Biochemist: How does a small protein grip a surface crowded with lysine and arginine, whose side chains are charged, flexible and comfortable in water? That is the problem posed by our target, a bacterial DNA-binding protein.

The target sequence is: MNKAELISHISEKCGVTKKQAEDMVETFVATVTETLQKGGEVNIAGFGAFMAKQRKGRTGVNPQNPTQKIQIPSVTVPKFKAGKGLKDALKGPKAPAAAPTPPPAPAM

The starting minibinder is: HPKSLEEYKAELSRAIARGKELIRSLPEDEVPDLLPEFRFLKPGSNRIMRRFERMKAEGDHDPARREELADFFELFIEAMKGVIENLRDEQ

In silico complex, binder last:
Amino acid sequence: MNKAELISHISEKCGVTKKQAEDMVETFVATVTETLQKGGEVNIAGFGAFMAKQRKGRTGVNPQNPTQKIQIPSVTVPKFKAGKGLKDALKGPKAPAAAPTPPPAPAM
Amino acid sequence: HPKSLEEYKAELSRAIARGKELIRSLPEDEVPDLLPEFRFLKPGSNRIMRRFERMKAEGDHDPARREELADFFELFIEAMKGVIENLRDEQ
């Protein structure tokens, strides 16, 4: 399911126009992005939380030359932490044959 | 180097064990940047420890080779500790 399909589904289920559903989805994405940029969280109880995690800078090893020390800078990475409700819904019992999964997304 | 090679080996072994423990408690998709780094450091760490054991078994006391091994221990311990610190912050 892509963004357009999600918008259409919300439009149909909530009885709103596709434009209204599009505005809601885009506003959600923007709000999560901006909130994380400011060091905040977006928590949806029962579903999960969007957060930014600080990776502390550290010494690493060059994978192509393991005798070489490299500096890995501090970075901020986005994270989603699934809530209990979402985890329990996926945990089981599950049907023995899983439905086809969506195609893999590109690496992050 | 402030530590003996035995002390370095013991420290690196403990760091590997600590990293394994922390990764066991975390889903792979929550640490996509840290898990590959640990998976790279672990085999390298094991090679360094095996090199030390071979040098002991062979009676190799060459100061240059001992100093080189101590340098490798320090580097991999420092790198592993950095990964461990960030893994603990995920808890």

Structural biologist: Every structure and binding effect we discuss is computed by a predictive model, not measured. Each round mutates the template, meaning the best binder so far, and is compared with it.

Biochemist: What does Ala79Ile do in the binder's helix 3?

Structural biologist: It ranks far worse. Ala79 rests against the target's Gly60, whereas the isoleucine variant has no reliable docking position. Glycine lets a partner come right up to the backbone, so a branched side chain probably holds the helix too far away.

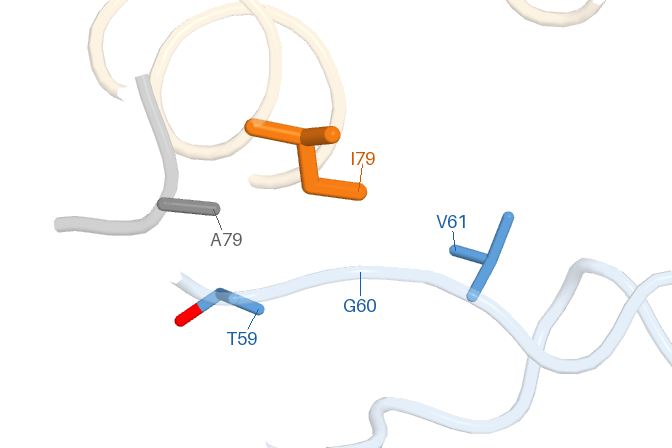
Ala79Ile is shown near target Thr59, Gly60 and Val61, with the old side chain gray, the new one orange and target residues blue. Each close-up shows one of several predicted models, with close polar atoms joined by dashes; a bond that most other predictions lack is treated as absent in the text.

Biochemist: And Leu34Gln, in helix 2?

Structural biologist: The calculation strongly disfavors it. Leu34 lies against the target's Arg55, and with glutamine the binder cannot be placed with confidence. Arginine has a hydrocarbon stem beneath its charged tip, which leucine may cover better than a polar amide can.

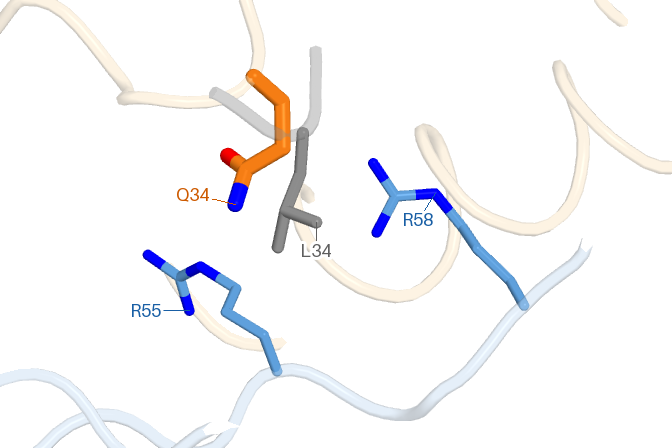
Leu34Gln is shown beside target Arg55 and Arg58.

Biochemist: What about Leu34Ala at the same position?

Structural biologist: It also underperforms badly in silico, leaving no dependable arrangement against the target's Arg55. Alanine is nonpolar but short, so I infer that this position needs reach as well as hydrophobicity.

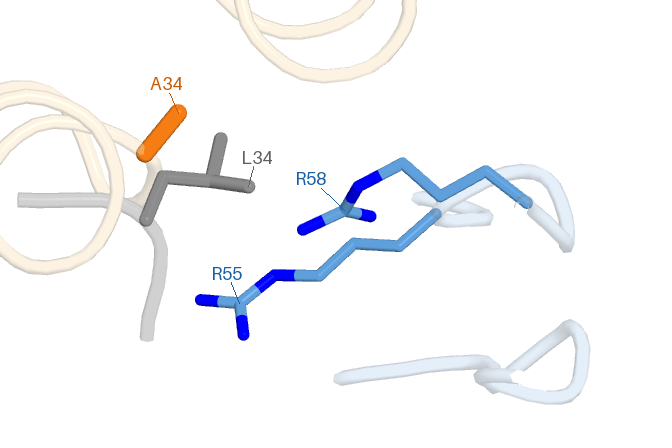
Leu34Ala appears with target Arg55 and Arg58.

Biochemist: How does Phe76His fare in helix 3?

Structural biologist: It ranks about level, so the template stays. Histidine keeps phenylalanine's contact with the target's Val61 and adds a hydrogen bond to the backbone of its Pro66. Binder Leu75 gains contact with target Thr67, but binder Glu78 loses its salt bridge to target Lys69. These changes may cancel out.

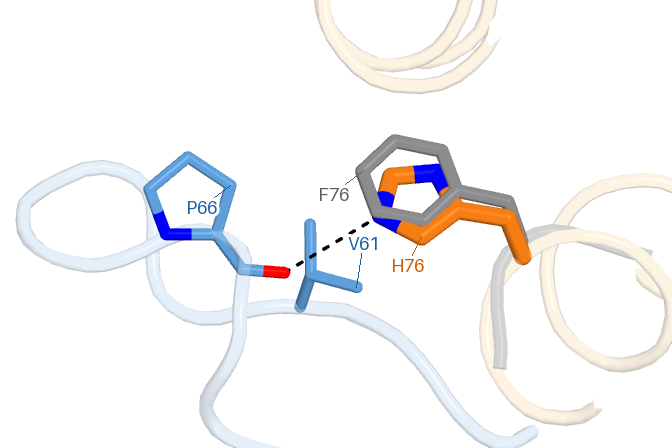
Phe76His is drawn with target Val61 and Pro66.

Biochemist: What happens with Gly82Asn, further along that helix?

Structural biologist: The modelled interface deteriorates. Gly82 only grazes the target's Arg58, and with asparagine the docking becomes uncertain. Having no side chain here may be what leaves room for the target.

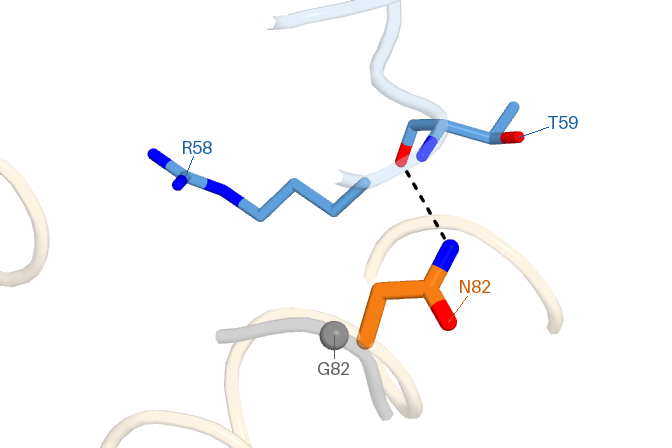
Gly82Asn is shown near target Arg58 and Thr59.

Biochemist: What about Glu30Leu + Glu78Asp, in helices 2 and 3?

Structural biologist: The pair ranks worse. Glu30 leans on the target's Lys79 and forms a salt bridge with it, while leucine merely brushes target Arg55. Asp78 retains the packing and hydrogen bond with target Thr59 but loses the bridge to Lys69. Binder Asp89 gains a backbone hydrogen bond to target Lys53. Lost charge pairing is a plausible cause, though neither mutation is isolated.

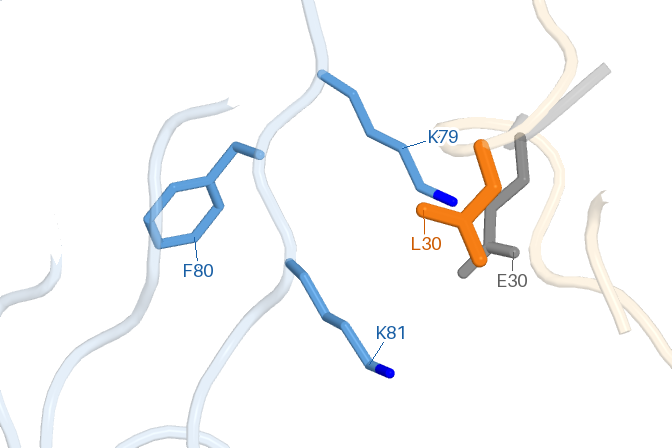
Glu30Leu appears beside target Lys79, Phe80 and Lys81.

Biochemist: And Phe72Trp + Glu78Ile, both in helix 3?

Structural biologist: The ranking is essentially unchanged, and we keep the starting template. Tryptophan preserves the contact with the target's Thr67 and extends to its Pro66. Isoleucine still touches target Thr59, but gives up the hydrogen bond to it and the salt bridge with Lys69. Extra packing might offset those losses, or both mutations might matter little.

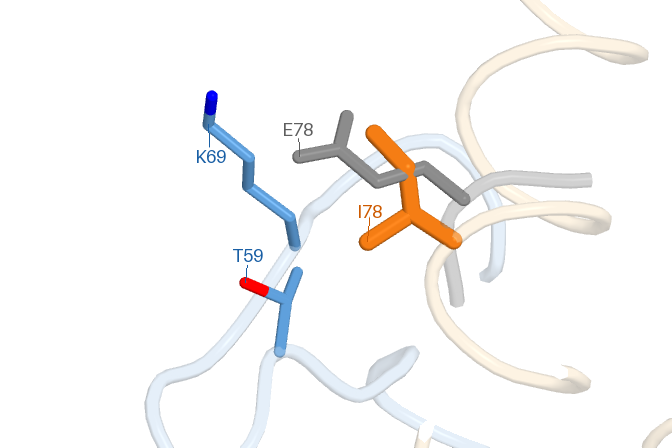
Glu78Ile is drawn with target Thr59 and Lys69.

Biochemist: What comes of Asp29Glu + Glu30Asp in helix 2?

Structural biologist: This pair ranks better and becomes the template. Binder residue 29 has no persistent target contact before or after, and Asp30 keeps the packing and salt bridge that Glu30 makes with target Lys79. Only side-chain lengths change, and the contacts do not explain the gain.

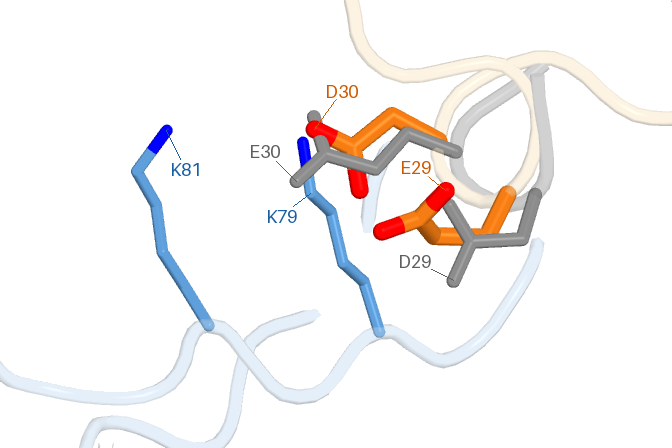
Asp29Glu + Glu30Asp is shown with target Lys79 and Lys81, the old binder laid onto the new pose.

Biochemist: How about Pro32Ser, nearby in the same helix?

Structural biologist: The modelled interface improves, and serine is carried forward. Pro32 makes no lasting contact, whereas Ser32 hydrogen-bonds to the target's Lys79. That lysine also gains a backbone hydrogen bond with binder Glu29 and a salt bridge with Asp33, while losing its bridges to Asp30 and Glu90. Binder Glu90 now pairs with target Lys53, and Asp33 stops resting against target Arg55. Replacing the rigid ring with a small hydroxyl side chain seems to let the polar network rearrange.

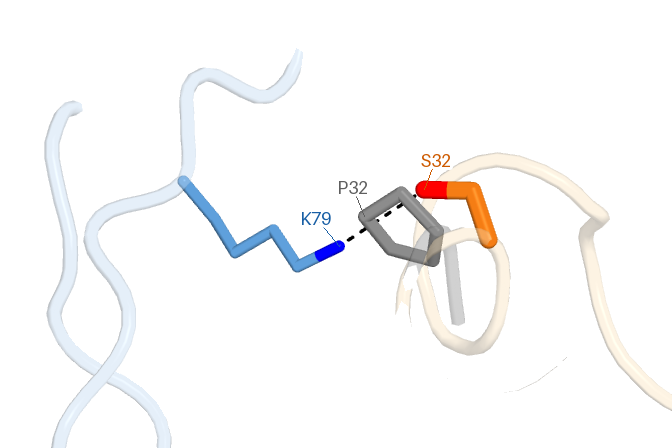
Pro32Ser is shown with target Lys79, the old binder superimposed on the new pose.

Biochemist: On that template, what does Leu34Glu + Phe76Tyr do?

Structural biologist: It is predicted to destabilize the complex greatly. The template has Leu34 against target Arg55 and Phe76 against target Val61, but the variant yields no trustworthy pose. Although glutamate could in principle pair with arginine, the earlier Leu34 mutations make me suspect lost nonpolar packing. The tyrosine's share is unknown.

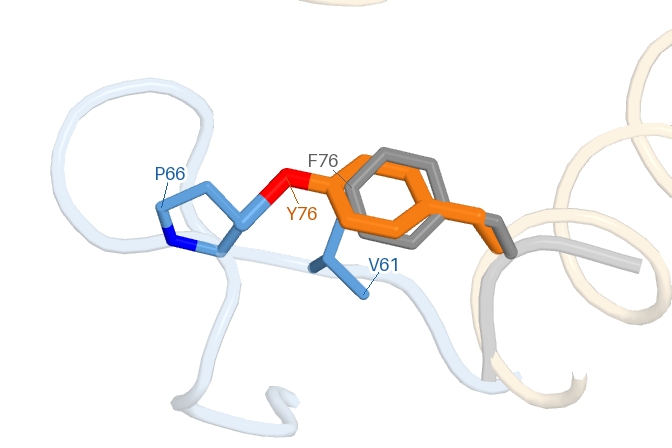
Phe76Tyr appears with target Val61 and Pro66.

Biochemist: And Leu75Glu + Asn86Gln, along helix 3?

Structural biologist: That ranks far worse, with no clear docking position. In the template, Leu75 touches the target's Val61 and Lys69, while Asn86 fits against its Arg55 and Lys56 and hydrogen-bonds to the Lys56 backbone. A charge beside valine could be costly, and a longer amide could overshoot its backbone partner. This round cannot separate the two.

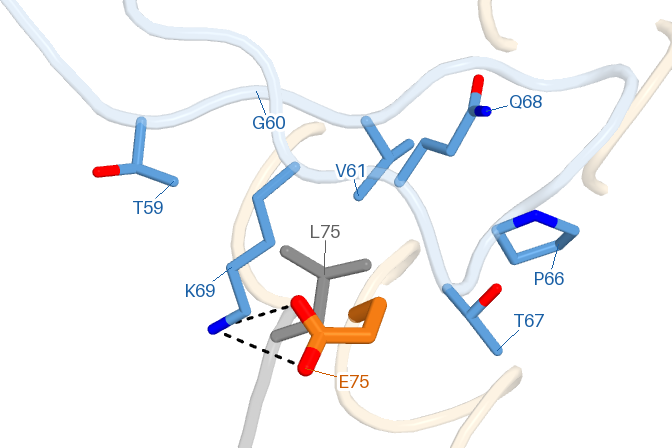
Leu75Glu is drawn among target residues including Val61, Thr67 and Lys69.

Biochemist: What about Leu34Glu + Leu41Trp, along helix 2?

Structural biologist: It is heavily disfavored by the calculation. These leucines normally meet the target's Arg55 and Val61, respectively, and the variant's placement is unresolved. Tryptophan may crowd the valine, but losing Leu34 could be enough to explain the result.

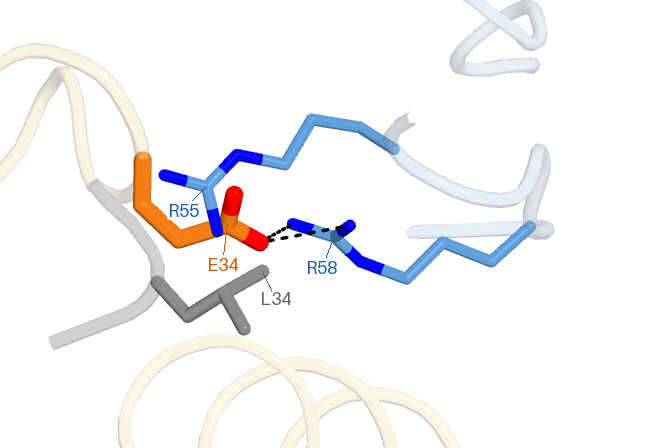
Leu34Glu is shown beside target Arg55 and Arg58.

Biochemist: How does Ser32Trp compare with the template?

Structural biologist: It underperforms by a wide margin in silico. The hydroxyl available to the target's Lys79 is gone, and no convincing complex emerges. Since proline allows docking without that hydrogen bond, tryptophan's bulk is probably part of the trouble.

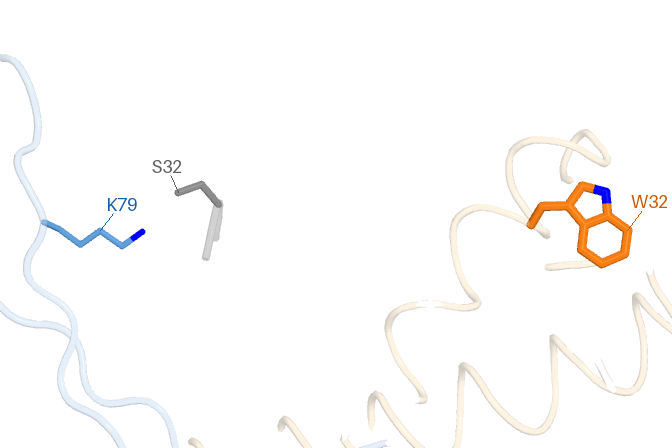
Ser32Trp appears near target Lys79, the variant laid onto the earlier design's pose.

Biochemist: And Asn86Tyr by itself?

Structural biologist: The modelled interface deteriorates sharply. Asparagine sits against the target's Arg55 and Lys56, bonding to the latter's backbone, while tyrosine leaves the pose in doubt. A large ring is unlikely to reproduce the short amide's geometry. A need for that geometry would also fit the round containing Asn86Gln.

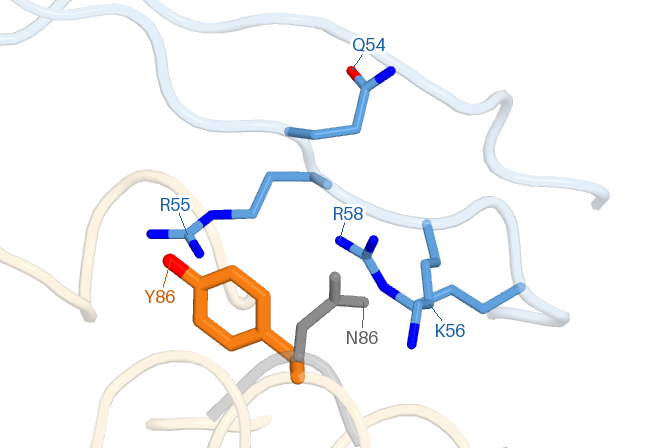
Asn86Tyr is shown with target Gln54, Arg55, Lys56 and Arg58, overlaid on the earlier design's pose.

Biochemist: What does Glu37Phe do in helix 2?

Structural biologist: It ranks much worse. Glu37 forms a salt bridge with the target's Arg58, and the phenylalanine variant cannot be positioned reliably. Aromatic rings can stack on arginine, but this spot appears to prefer a carboxylate.

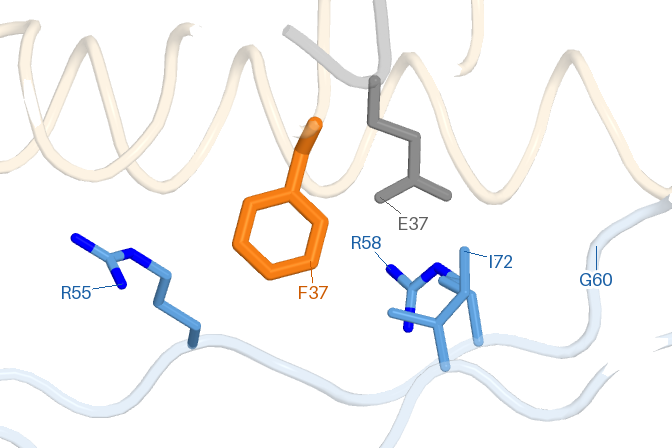
Glu37Phe is drawn with target Arg55, Arg58, Gly60 and Ile72.

Biochemist: What about Leu41Val + Glu78Thr?

Structural biologist: The prediction is a large destabilization, with no settled binding geometry. In the template, Leu41 reaches the target's Val61, and Glu78 engages its Thr59 and Lys69. Both replacements are shorter and beta-branched, which may cost reach and helix stability. Isoleucine at 78 is tolerated alongside Phe72Trp, which points tentatively toward position 41.

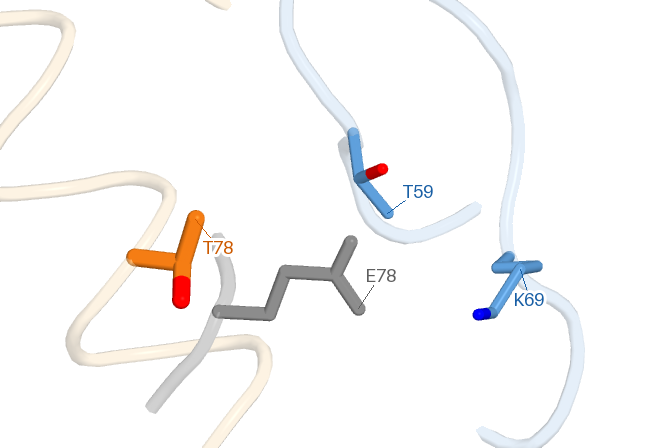
Glu78Thr appears with target Thr59 and Lys69, the variant placed on the earlier design's pose.

Biochemist: And Glu37Asp + Asp89Glu, in helices 2 and 3?

Structural biologist: The calculation favors this pair, and both mutations enter the template. Asp37 keeps the salt bridge to the target's Arg58, and Glu89 keeps that to its Lys56. Elsewhere, binder Asp30 settles against target Lys53 and binder Asp33 against target Val77, while binder Ala79 loses contact with target Gly60. The altered lengths may reseat the binder while preserving charge pairing, but neither mutation can be credited alone.

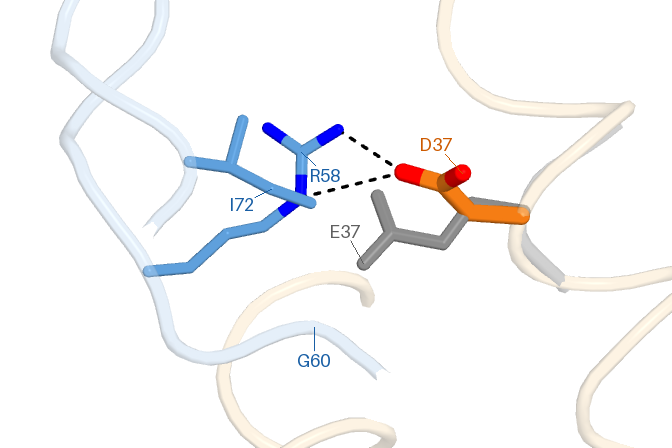
Glu37Asp is shown near target Arg58, Gly60 and Ile72.

Biochemist: What follows from Asp33Gln + Leu34Gln?

Structural biologist: It ranks far below the template and gives no credible pose. Asp33 bridges to the target's Arg55 and Lys79 and touches its Val77, while Leu34 covers Arg55. The amides remove both charge and nonpolar surface around that arginine. Leu34Gln alone is strongly disfavored on the starting template, so the cost of Asp33Gln remains unclear.

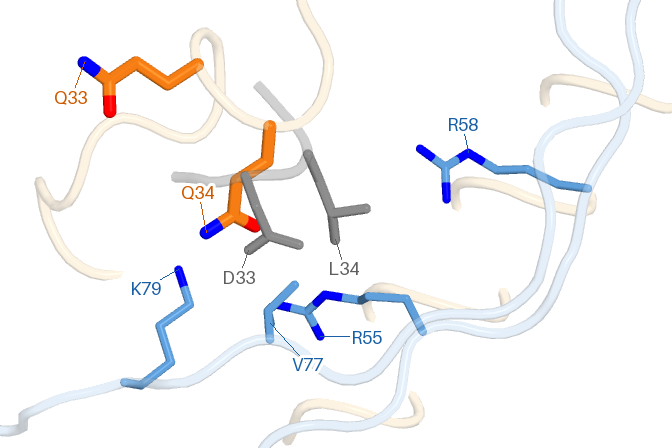
Asp33Gln + Leu34Gln is drawn with target Arg55, Arg58, Val77 and Lys79, overlaid on the earlier design's pose.

Biochemist: How about Leu34Phe + Glu90Lys?

Structural biologist: It underperforms severely in silico. Phenylalanine keeps leucine's contact with the target's Arg55 and also reaches Arg58. At the end of helix 3, however, Lys90 has no steady partner, whereas Glu90 bridges to target Lys53 and Arg55. Binder Asp30 also loses its hold on target Lys53, Arg55 and Lys81, although Asp33 gains packing with target Arg55 and Glu89 with target Lys56. Repulsion from the new lysine is plausible, but the larger ring could contribute too.

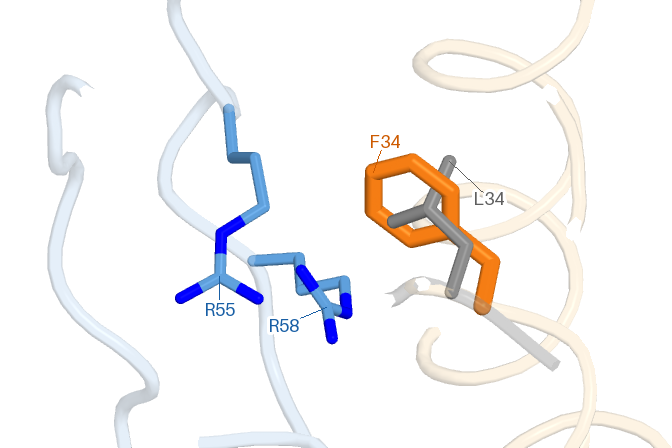
Leu34Phe appears beside target Arg55 and Arg58.

Biochemist: Which design is best overall?

Structural biologist: The one carrying Asp29Glu + Glu30Asp + Pro32Ser + Glu37Asp + Asp89Glu. It ranks far better than the start, and its interface is predicted with confidence.

Its sequence is: HPKSLEEYKAELSRAIARGKELIRSLPEEDVSDLLPDFRFLKPGSNRIMRRFERMKAEGDHDPARREELADFFELFIEAMKGVIENLREEQ

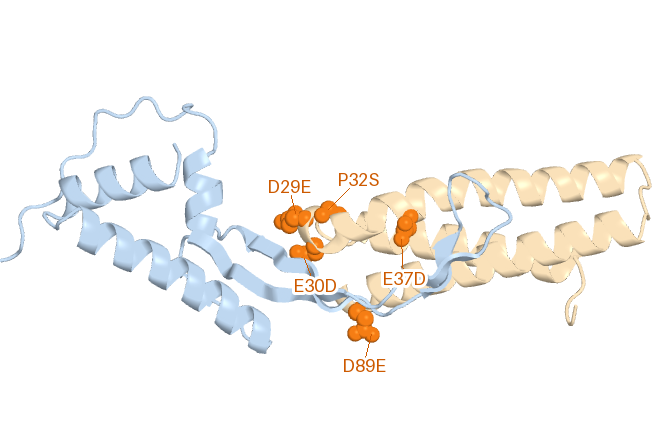
The final complex shows the target in pale blue and the binder in pale orange, with side chains that differ from the start as orange spheres.

Biochemist: So what does this target want from a binder?

Structural biologist: The predictions favor an acidic face across helices 2 and 3. Binder Asp30 pairs with target Lys81, Asp33 with Arg55 and Lys79, Asp37 with Arg58, Glu85 and Glu89 with Lys56, and Glu90 with Lys53 and Arg55. The favored variants keep these charges while adjusting side-chain length or placing serine at 32, beside target Lys79.

They also favor close packing: leucine at 34 against target Arg55, asparagine at 86 by the target's Lys56 backbone, and small residues at binder positions 79 and 82. Binder Phe40, Leu41, Leu75 and Phe76 form a nonpolar patch around target Val61, with some latitude at positions 72, 76 and 78.

The predictions argue against shrinking Leu34 or making it polar, adding bulk at binder positions 32, 79, 82 or 86, and replacing the acid at 37 with an aromatic ring. On the less certain evidence of paired mutations, they also discourage resizing Leu41, putting a charge in the nonpolar patch, or presenting a lysine at 90 to this already positive surface.